Substitutions in a nanobody directed at NatC

The target was the eukaryotic N-terminal methionine N(alpha)-acetyltransferase NatC.

Target sequence: MPEITYAPYTPTLEPSQLESIRTLISSDLSEPYSIYVYRYFLYQWGDLCYMAMSEDKMIGVVVSKLETHRGGPLRGYIAMLAVKQEYRGRGIATNLVKMAIKAMIERDADEVALETEITNTAAMRLYEGLGFLRSKRLHRYYLNGNSAFRLVLPLKSQVPAHAHGRGYLEEGEDEEGCCGHDHEHGEGGHEHVH

Starting nanobody, numbered sequentially along its chain: QLQLVESGGGLVQPGGSLRLSCEASGFTSGILKTGWYRQAPGKQRELVAFIFRSGRTNYADSVKGRFTISRDNAKNTVYLQMNSLRPEDTAIYYCAADSIYEPGTTFYWGKGTPVTVSS

Structure prediction before any mutation:
């Protein structure tokens, strides 16, 4: 099985890397993002974007940012996460997310947040398995009318518990317990974040 | 390197209690969750409980209400308080940690502490 290697986005390789990222993510979206959305993230936070490679082909990517949230915590944000369908179930998405979180911890982030569809069970298992908490349910958050959960991973112990321990957590999961085999089947292969 | 050392296992009668400890050393700042798995002879290793970086906990159904996981950050130690022990709780108990510095779903593992519940 070919080795999977990982690298951060390198601005000096645009447009090659940008086009690869755009192609990979767009193949799973019903409505593709404009190139300016990709440039917004990659030009400012390329060092928080990681790519997974197999035989010199990009087979996975995480796109994220880090900025102060509404005058409060320094918040990492995972905007996009994708892994080619034939490479899912190998922990690649989890590794990409871990690399992004590691980079955010090194930059003193207070928390990491994202939104994902409430029906995306693969993404929910991935993020909750890493300790993300359901912070809020967002009614009809996406243009297609689908609802989302906002998931938050606190990185520092002083983050207020009610921001992470609301009733959604109790609704969500008592049971990481079956996950001695943290399955990453297709999780993060399709993320829609606004 | 992250290292995990378990202690507190032993022989106990049904209905009794034990407290397991897992002390972490090395690169502890990258830990996302720490918890306990157990493995009885001839069976697959199964999750018992986790405590996440946030302080949230998760338990297997078979131990809910009887076991409590907790953490002392000053000592880098995670505890498993096991009450109302049953013969089916007999197993080797392993401390496990999911670290940001390990790829994918790979855990750091302790070497285990045996627990025997028998008359």
């Amino acid at each position: 099985m070919p080795e999977i290697t990982y690298a951060p986005y390198t601005p000096t390789l645009e447009p090659s890397q940008l086009e690869s990222i755009r192609t990979l993510i767009s193949s799973d979206l019903s409505e593709p993002y404009s190139i300016y959305v990709y440039r917004y993230f990659l030009y400012q936070w390329g060092d928080l974007c990681y790519m997974a490679m197999s035989e010199d082909k990009m087979i996975g990517v995480v796109v994220s940012k880090l900025e102060t949230h509404r005058g409060g915590p320094l918040r990492g944000y995972i905007a996009m996460l994708a892994v080619k369908q034939e490479y899912r179930g190998r922990g690649i998405a989890t590794n990409l997310v871990k690399m992004a979180i590691k980079a955010m911890i090194e930059r003193d982030a207070d928390e990491v947040a994202l939104e994902t569809e409430i029906t995306n069970t693969a993404a929910m298992r991935l993020y909750e398995g890493l300790g993300f908490l359901r912070s809020k349910r967002l009614h009809r958050y996406y243009l297609n009318g689908n609802s989302a959960f906002r998931l938050v991973l606190p990185l520092k112990s002083q983050v207020p518990a009610h921001a992470h321990g609301r009733g959604y957590l109790e609704e969500g999961e008592d049971e990481e317990g079956c996950c001695g085999h943290d399955h990453e089947h297709g999780e993060g292969g399709h993320e829609h974040v606004h | 390197q992250l290292q995990l050392v378990e202690s507190g296992g032993g022989l106990v009668q049904p209905g009794g209690s034990l407290r397991l400890s897992c002390e972490a050393s090395g690169f502890t700042s990258g830990i996302l969750k720490t918890g306990w798995y157990r493995q009885a002879p001839g069976k697959q290793r199964e999750l018992v409980a986790f405590i996440f970086r946030s302080g949230r906990t998760n338990y297997a159904d078979s131990v809910k209400g009887r076991f409590t996981i907790s953490r002392d950050n000053a000592k880098n130690t995670v505890y498993l308080q096991m009450n109302s022990l049953r013969p089916e709780d007999t197993a080797i108990y392993y401390c496990a940690a999911d670290s940001i510095y390990e790829p994918g779903t790979t855990f750091y593992w302790g070497k285990g502490t045996p627990v025997t519940v028998s008359s």

All structures and binding effects described here were computed, and none was measured.

With R53→S/N58→K, predicted binding came out weaker than for the starting nanobody, which remained the current lead. In the binder's CDR2, R53 had hydrogen-bonded to the backbone of target L155, while N58 had no stable partner. The design could not be placed reliably on the target. Serine may have been too short to reach L155, but the paired substitutions left the cause open.

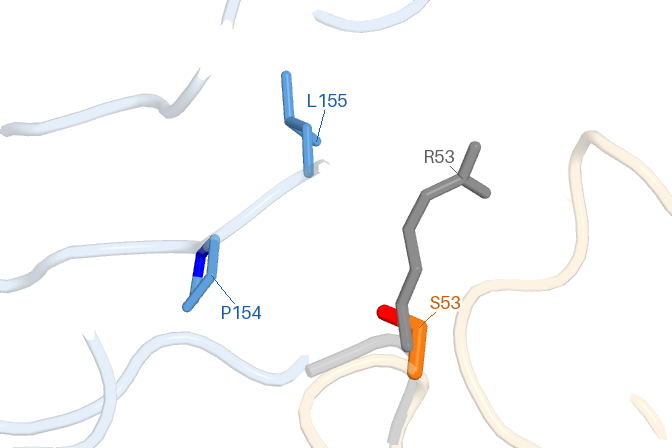
R53→S beside target P154 and L155, with the old side chain in gray, the new one in orange and target residues in blue. In every panel, a dashed line is a polar contact in that particular model; a bond that most other predictions lack is treated as absent in the text.

With D98→Q/Y101→E in CDR3, the nanobody was predicted to bind far less avidly, and both substitutions were dropped. Binder D98 had formed a salt bridge with target K98, and binder Y101 had rested against target K102. No dependable binding mode emerged. Glutamine lacks the charge for a salt bridge and glutamate lacks tyrosine's broad ring, so either loss could have contributed.

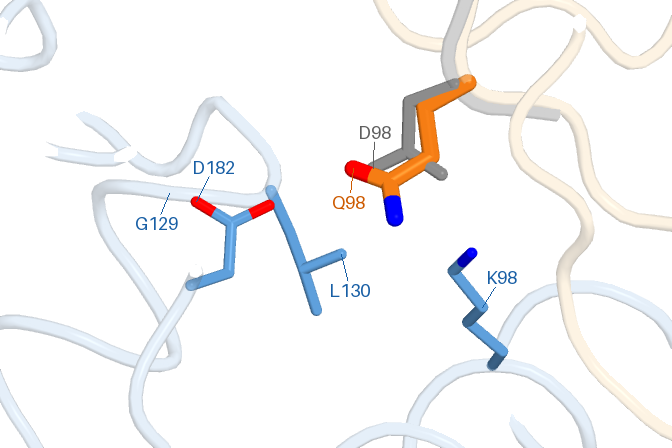
D98→Q, overlaid on the earlier design's pose, with target K98, G129 and L130.

Variant Y101→I was predicted to lower affinity and was set aside. Its position on the target was uncertain, leaving nothing to compare with tyrosine's contact with target K102. A flat aromatic ring can lie along the hydrocarbon part of a lysine, and the shorter, branched isoleucine may have offered a poorer surface.

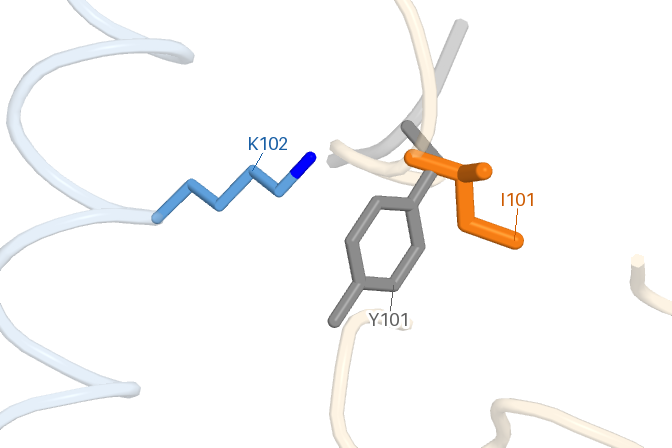
Y101→I beside target K102.

With F52→Q in CDR2, modelled binding came out weaker than for the current lead, so phenylalanine stayed. Its ring had covered target L130 and G131, whereas the glutamine design had no trustworthy placement. Glycine leaves the backbone accessible to a ring, and a flexible polar amide was probably less suited to that patch.

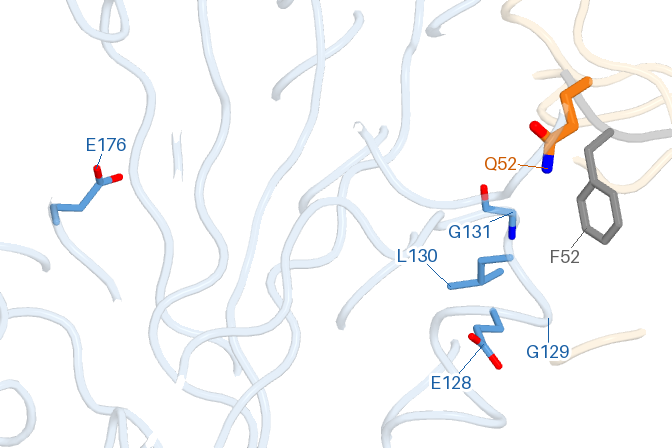
F52→Q near target E128, G129, L130 and G131.

With L32→W in CDR1, the binder was expected to hold the target less avidly, and leucine was kept. Binder L32 had only grazed target K98 and L130. Tryptophan may have been too bulky for the available space, although the modelled complex was too uncertain to show a clash.

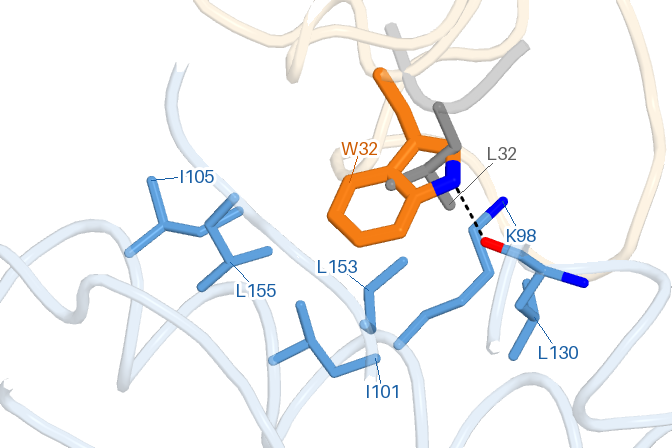
L32→W with target K98, I101, I105 and L130.

Variant N58→H was classed as affinity-preserving in the prediction, leaving the current lead unchanged. Neither asparagine nor histidine made a lasting contact with the target, which suggested that this CDR2 position lay outside the working interface.

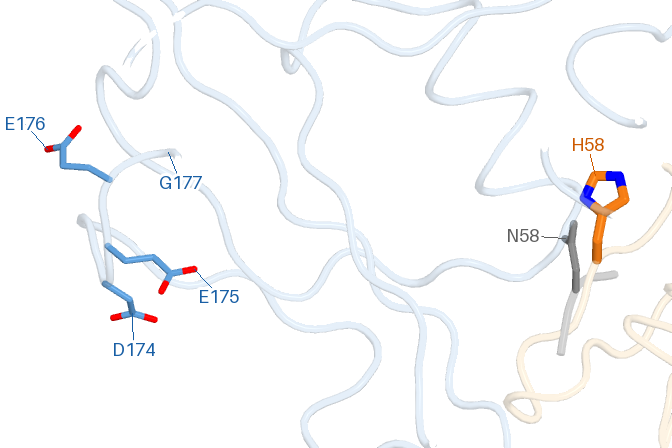
N58→H with target D174, E175, E176 and G177.

With I100→V in CDR3, computed binding came out far stronger, and this design became the current lead. Isoleucine had contacted target K98, I101 and K102. Valine, one carbon smaller, sat against I101, K102 and I105, further along the same target helix, and the whole nanobody shifted. Binder L32 now nestled against target L130, while binder R56 exchanged its contact with target L133 for a hydrogen bond to the backbone of target E128. The smaller hydrophobic side chain probably let the surfaces settle together better, showing how a modest trim can affect all three CDRs.

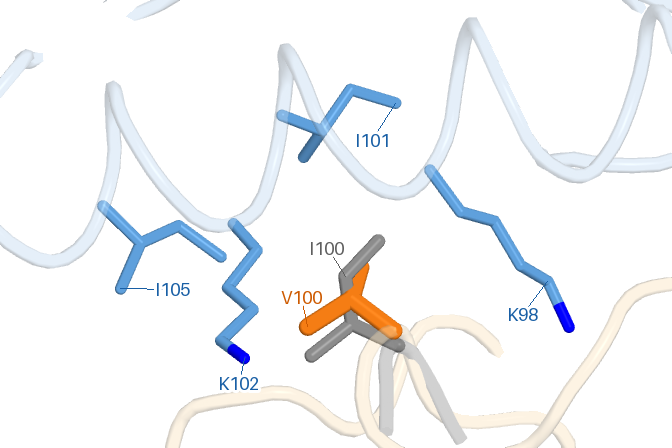
I100→V with target K98, I101, K102 and I105.

With R56→N/D98→W, the binder was predicted to bind far less avidly than the new lead, and the pair was discarded. Binder R56 had bonded to the backbone of target E128, and binder D98 had paired with target K98. No reliable complex was obtained. Asparagine has less reach than arginine, and tryptophan puts uncharged bulk in place of an acid, so either might have been responsible.

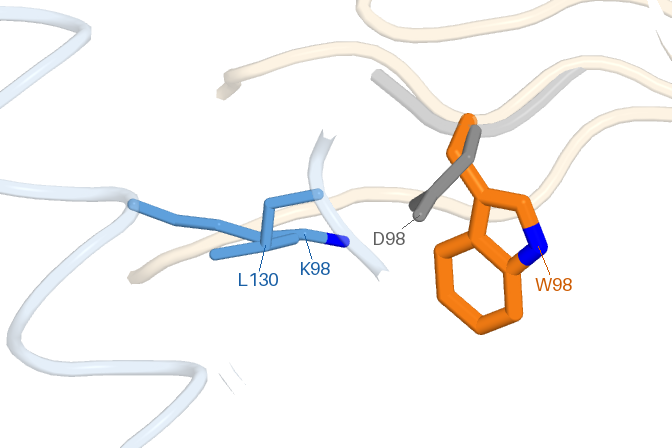
D98→W, superimposed on the earlier design's pose, with target K98 and L130.

Variant G30→E/F52→T was computed to lower affinity sharply and was not kept. Binder G30 in CDR1 had brushed target I105, and binder F52 had lain over target L130 and G131. The new contacts could not be established. Losing the ring was a plausible cost, as with F52→Q, but a charged glutamate near hydrophobic I105 could also have mattered.

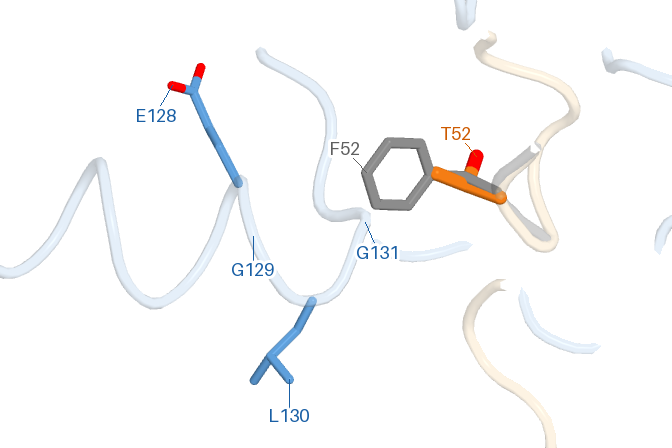
F52→T, overlaid on the earlier design's pose, with target E128, G129, L130 and G131.

With R53→L/S54→G, predicted binding came out about equal to the current lead, which was retained. Leucine kept arginine's packing against target L155 but lost the backbone hydrogen bond. Glycine gave up serine's contacts with target L133 and P154, while binder R56 regained contact with L133. Nonpolar contact may therefore have been enough at binder position 53, although gains and losses could also have cancelled.

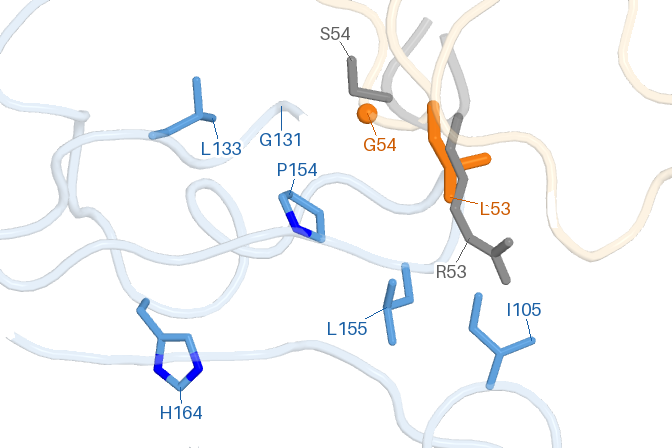
R53→L/S54→G with target L133, P154 and L155.

With Y101→F, the nanobody was expected to bind much as before, and tyrosine stayed. In the current lead, binder Y101 leaned on target K102 and hydrogen-bonded to target E106. Phenylalanine, lacking the hydroxyl, lay instead against target Y6, N95, K98 and M99. Binder L32 gained contact with target K98, but binder G104 lost its backbone hydrogen bonds to target N95 and K98. New packing may have offset the missing polar contacts.

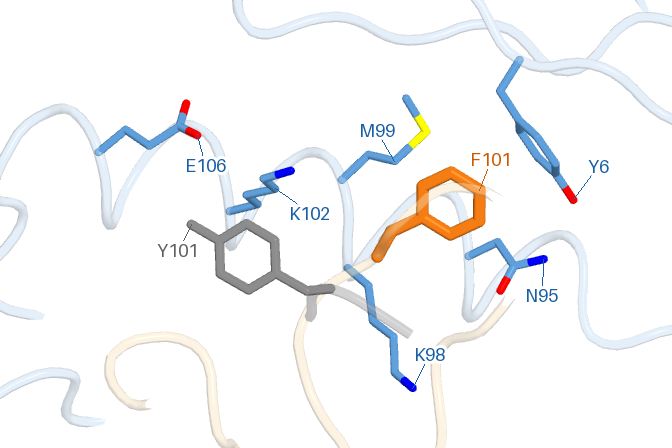
Y101→F with target Y6, N95, K98, M99, K102 and E106.

Variant F52→Y/R53→I was predicted to enhance affinity and became the current lead, with V100 carried along. Tyrosine preserved the ring contact with target L130 and G131. Isoleucine stayed against target L155 without arginine's hydrogen bond, a reasonable match of two hydrophobic side chains. No new contact explained the gain, and neither substitution could be credited alone.

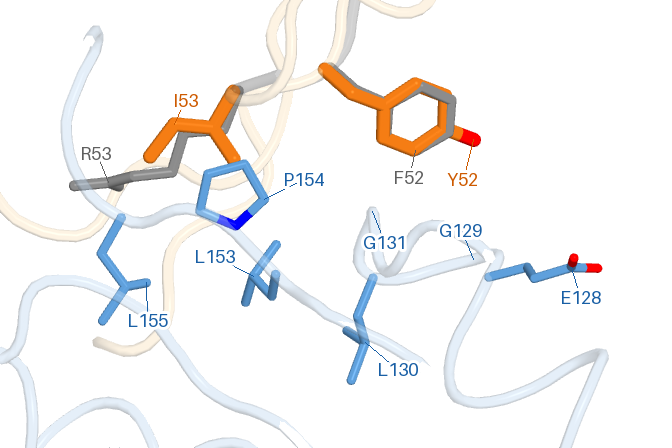
F52→Y/R53→I with target L130, G131, P154 and L155.

With E102→K/T106→G in CDR3, modelled binding came out stronger, and this design took over as the current lead. Binder residue 102 hydrogen-bonded to target K98 through its backbone, so the bond survived the charge reversal. Binder residue 106 only skimmed K98 before and after, but its neighbour T105 gained contact with target T94. Glycine may have let the loop adjust, or the altered charge may have helped, but the two were not tested separately.

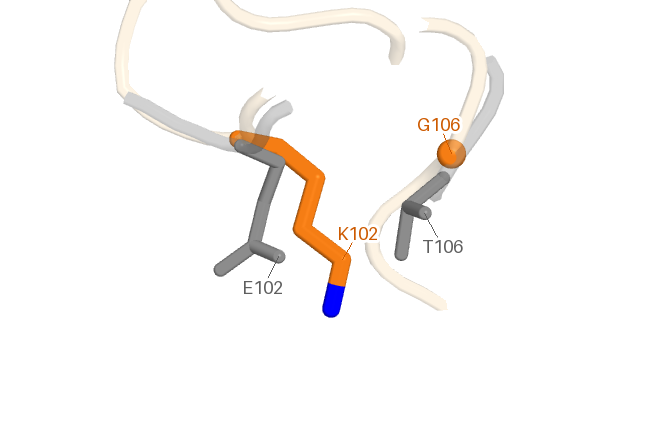
E102→K/T106→G, with no target residue near enough to be drawn.

With R56→K/D98→S, the binder was predicted to bind less avidly, so the current lead stood. In that lead, binder R56 lay against target L133, which lysine scarcely reached. Serine replaced the salt bridge to target K98 with only a glancing contact. Every design that removed D98 had thus fared worse, pointing to a role for the charge pair, though each also carried a second substitution.

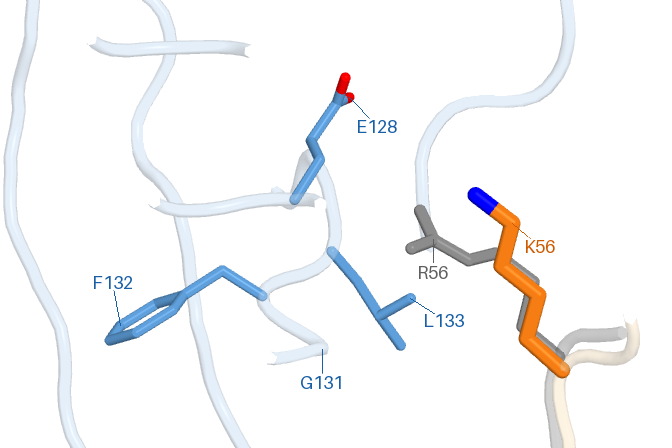
R56→K with target E128, G131, F132 and L133.

Variant I53→R/Y101→F was classed as affinity-lowering in the prediction and was not adopted. Arginine kept contact with target L155 and restored the hydrogen bond to its backbone. Phenylalanine stayed on target K102, losing the bond to target E106 without finding the alternative contacts it had made earlier. That uncompensated loss, the removal of isoleucine, or both could have explained the result.

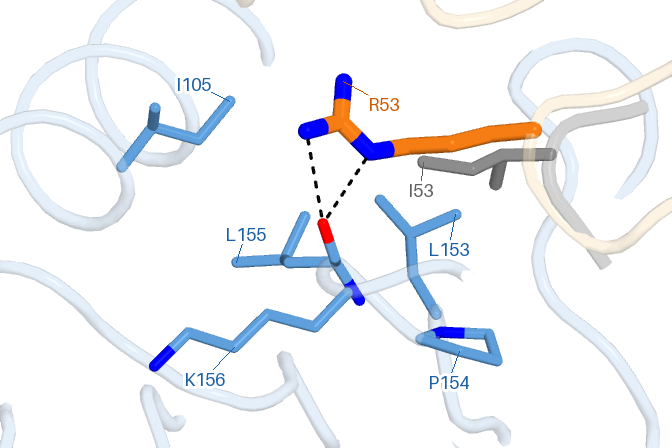
I53→R with target I105, L153, P154, L155 and K156.

The best design overall carried F52→Y/R53→I/I100→V/E102→K/T106→G. Its interface was modelled with confidence, and its predicted binding was far stronger than that of the starting nanobody.

Final sequence: QLQLVESGGGLVQPGGSLRLSCEASGFTSGILKTGWYRQAPGKQRELVAFIYISGRTNYADSVKGRFTISRDNAKNTVYLQMNSLRPEDTAIYYCAADSVYKPGTGFYWGKGTPVTVSS

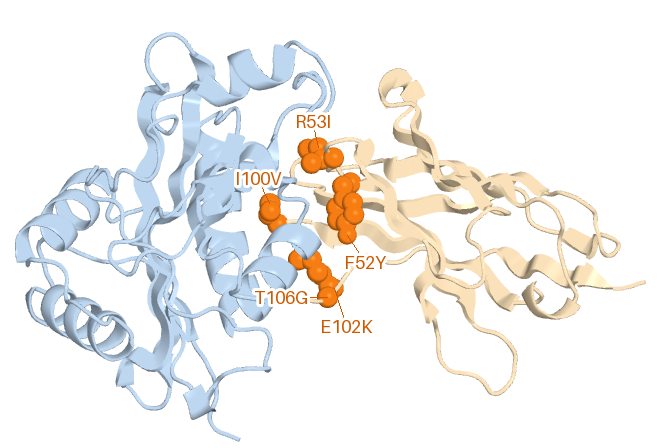
The whole final complex, with the target in pale blue, the binder in pale orange and side chains that differ from the start as orange spheres.

Against NatC, the predictions favored a CDR3 fitted closely to the helical target surface from T94 to E106. The clearest preference was for compact, hydrophobic valine at binder position 100, facing target I101, K102 and I105. Around it, they favored an acid at binder position 98 to pair with target K98, and an aromatic ring at position 101, where tyrosine could also bond to target E106. The backbones of binder S99, K102 and G104 held target K98 as well, and binder K102 and G106 were favored as a pair.

On the adjoining surface, the predictions favored an aromatic residue at binder position 52 over target L130 and G131, and a side chain at 53 with enough nonpolar surface to meet target L155. Binder L32 against target L130, binder K33 bonded to the backbone of target G129, and binder S54 and R56 beside target L133 completed the interface. They disfavored removing the rings at binder positions 52 or 101, placing tryptophan at 32 and, on the evidence of paired substitutions only, giving up the negative charge at 98.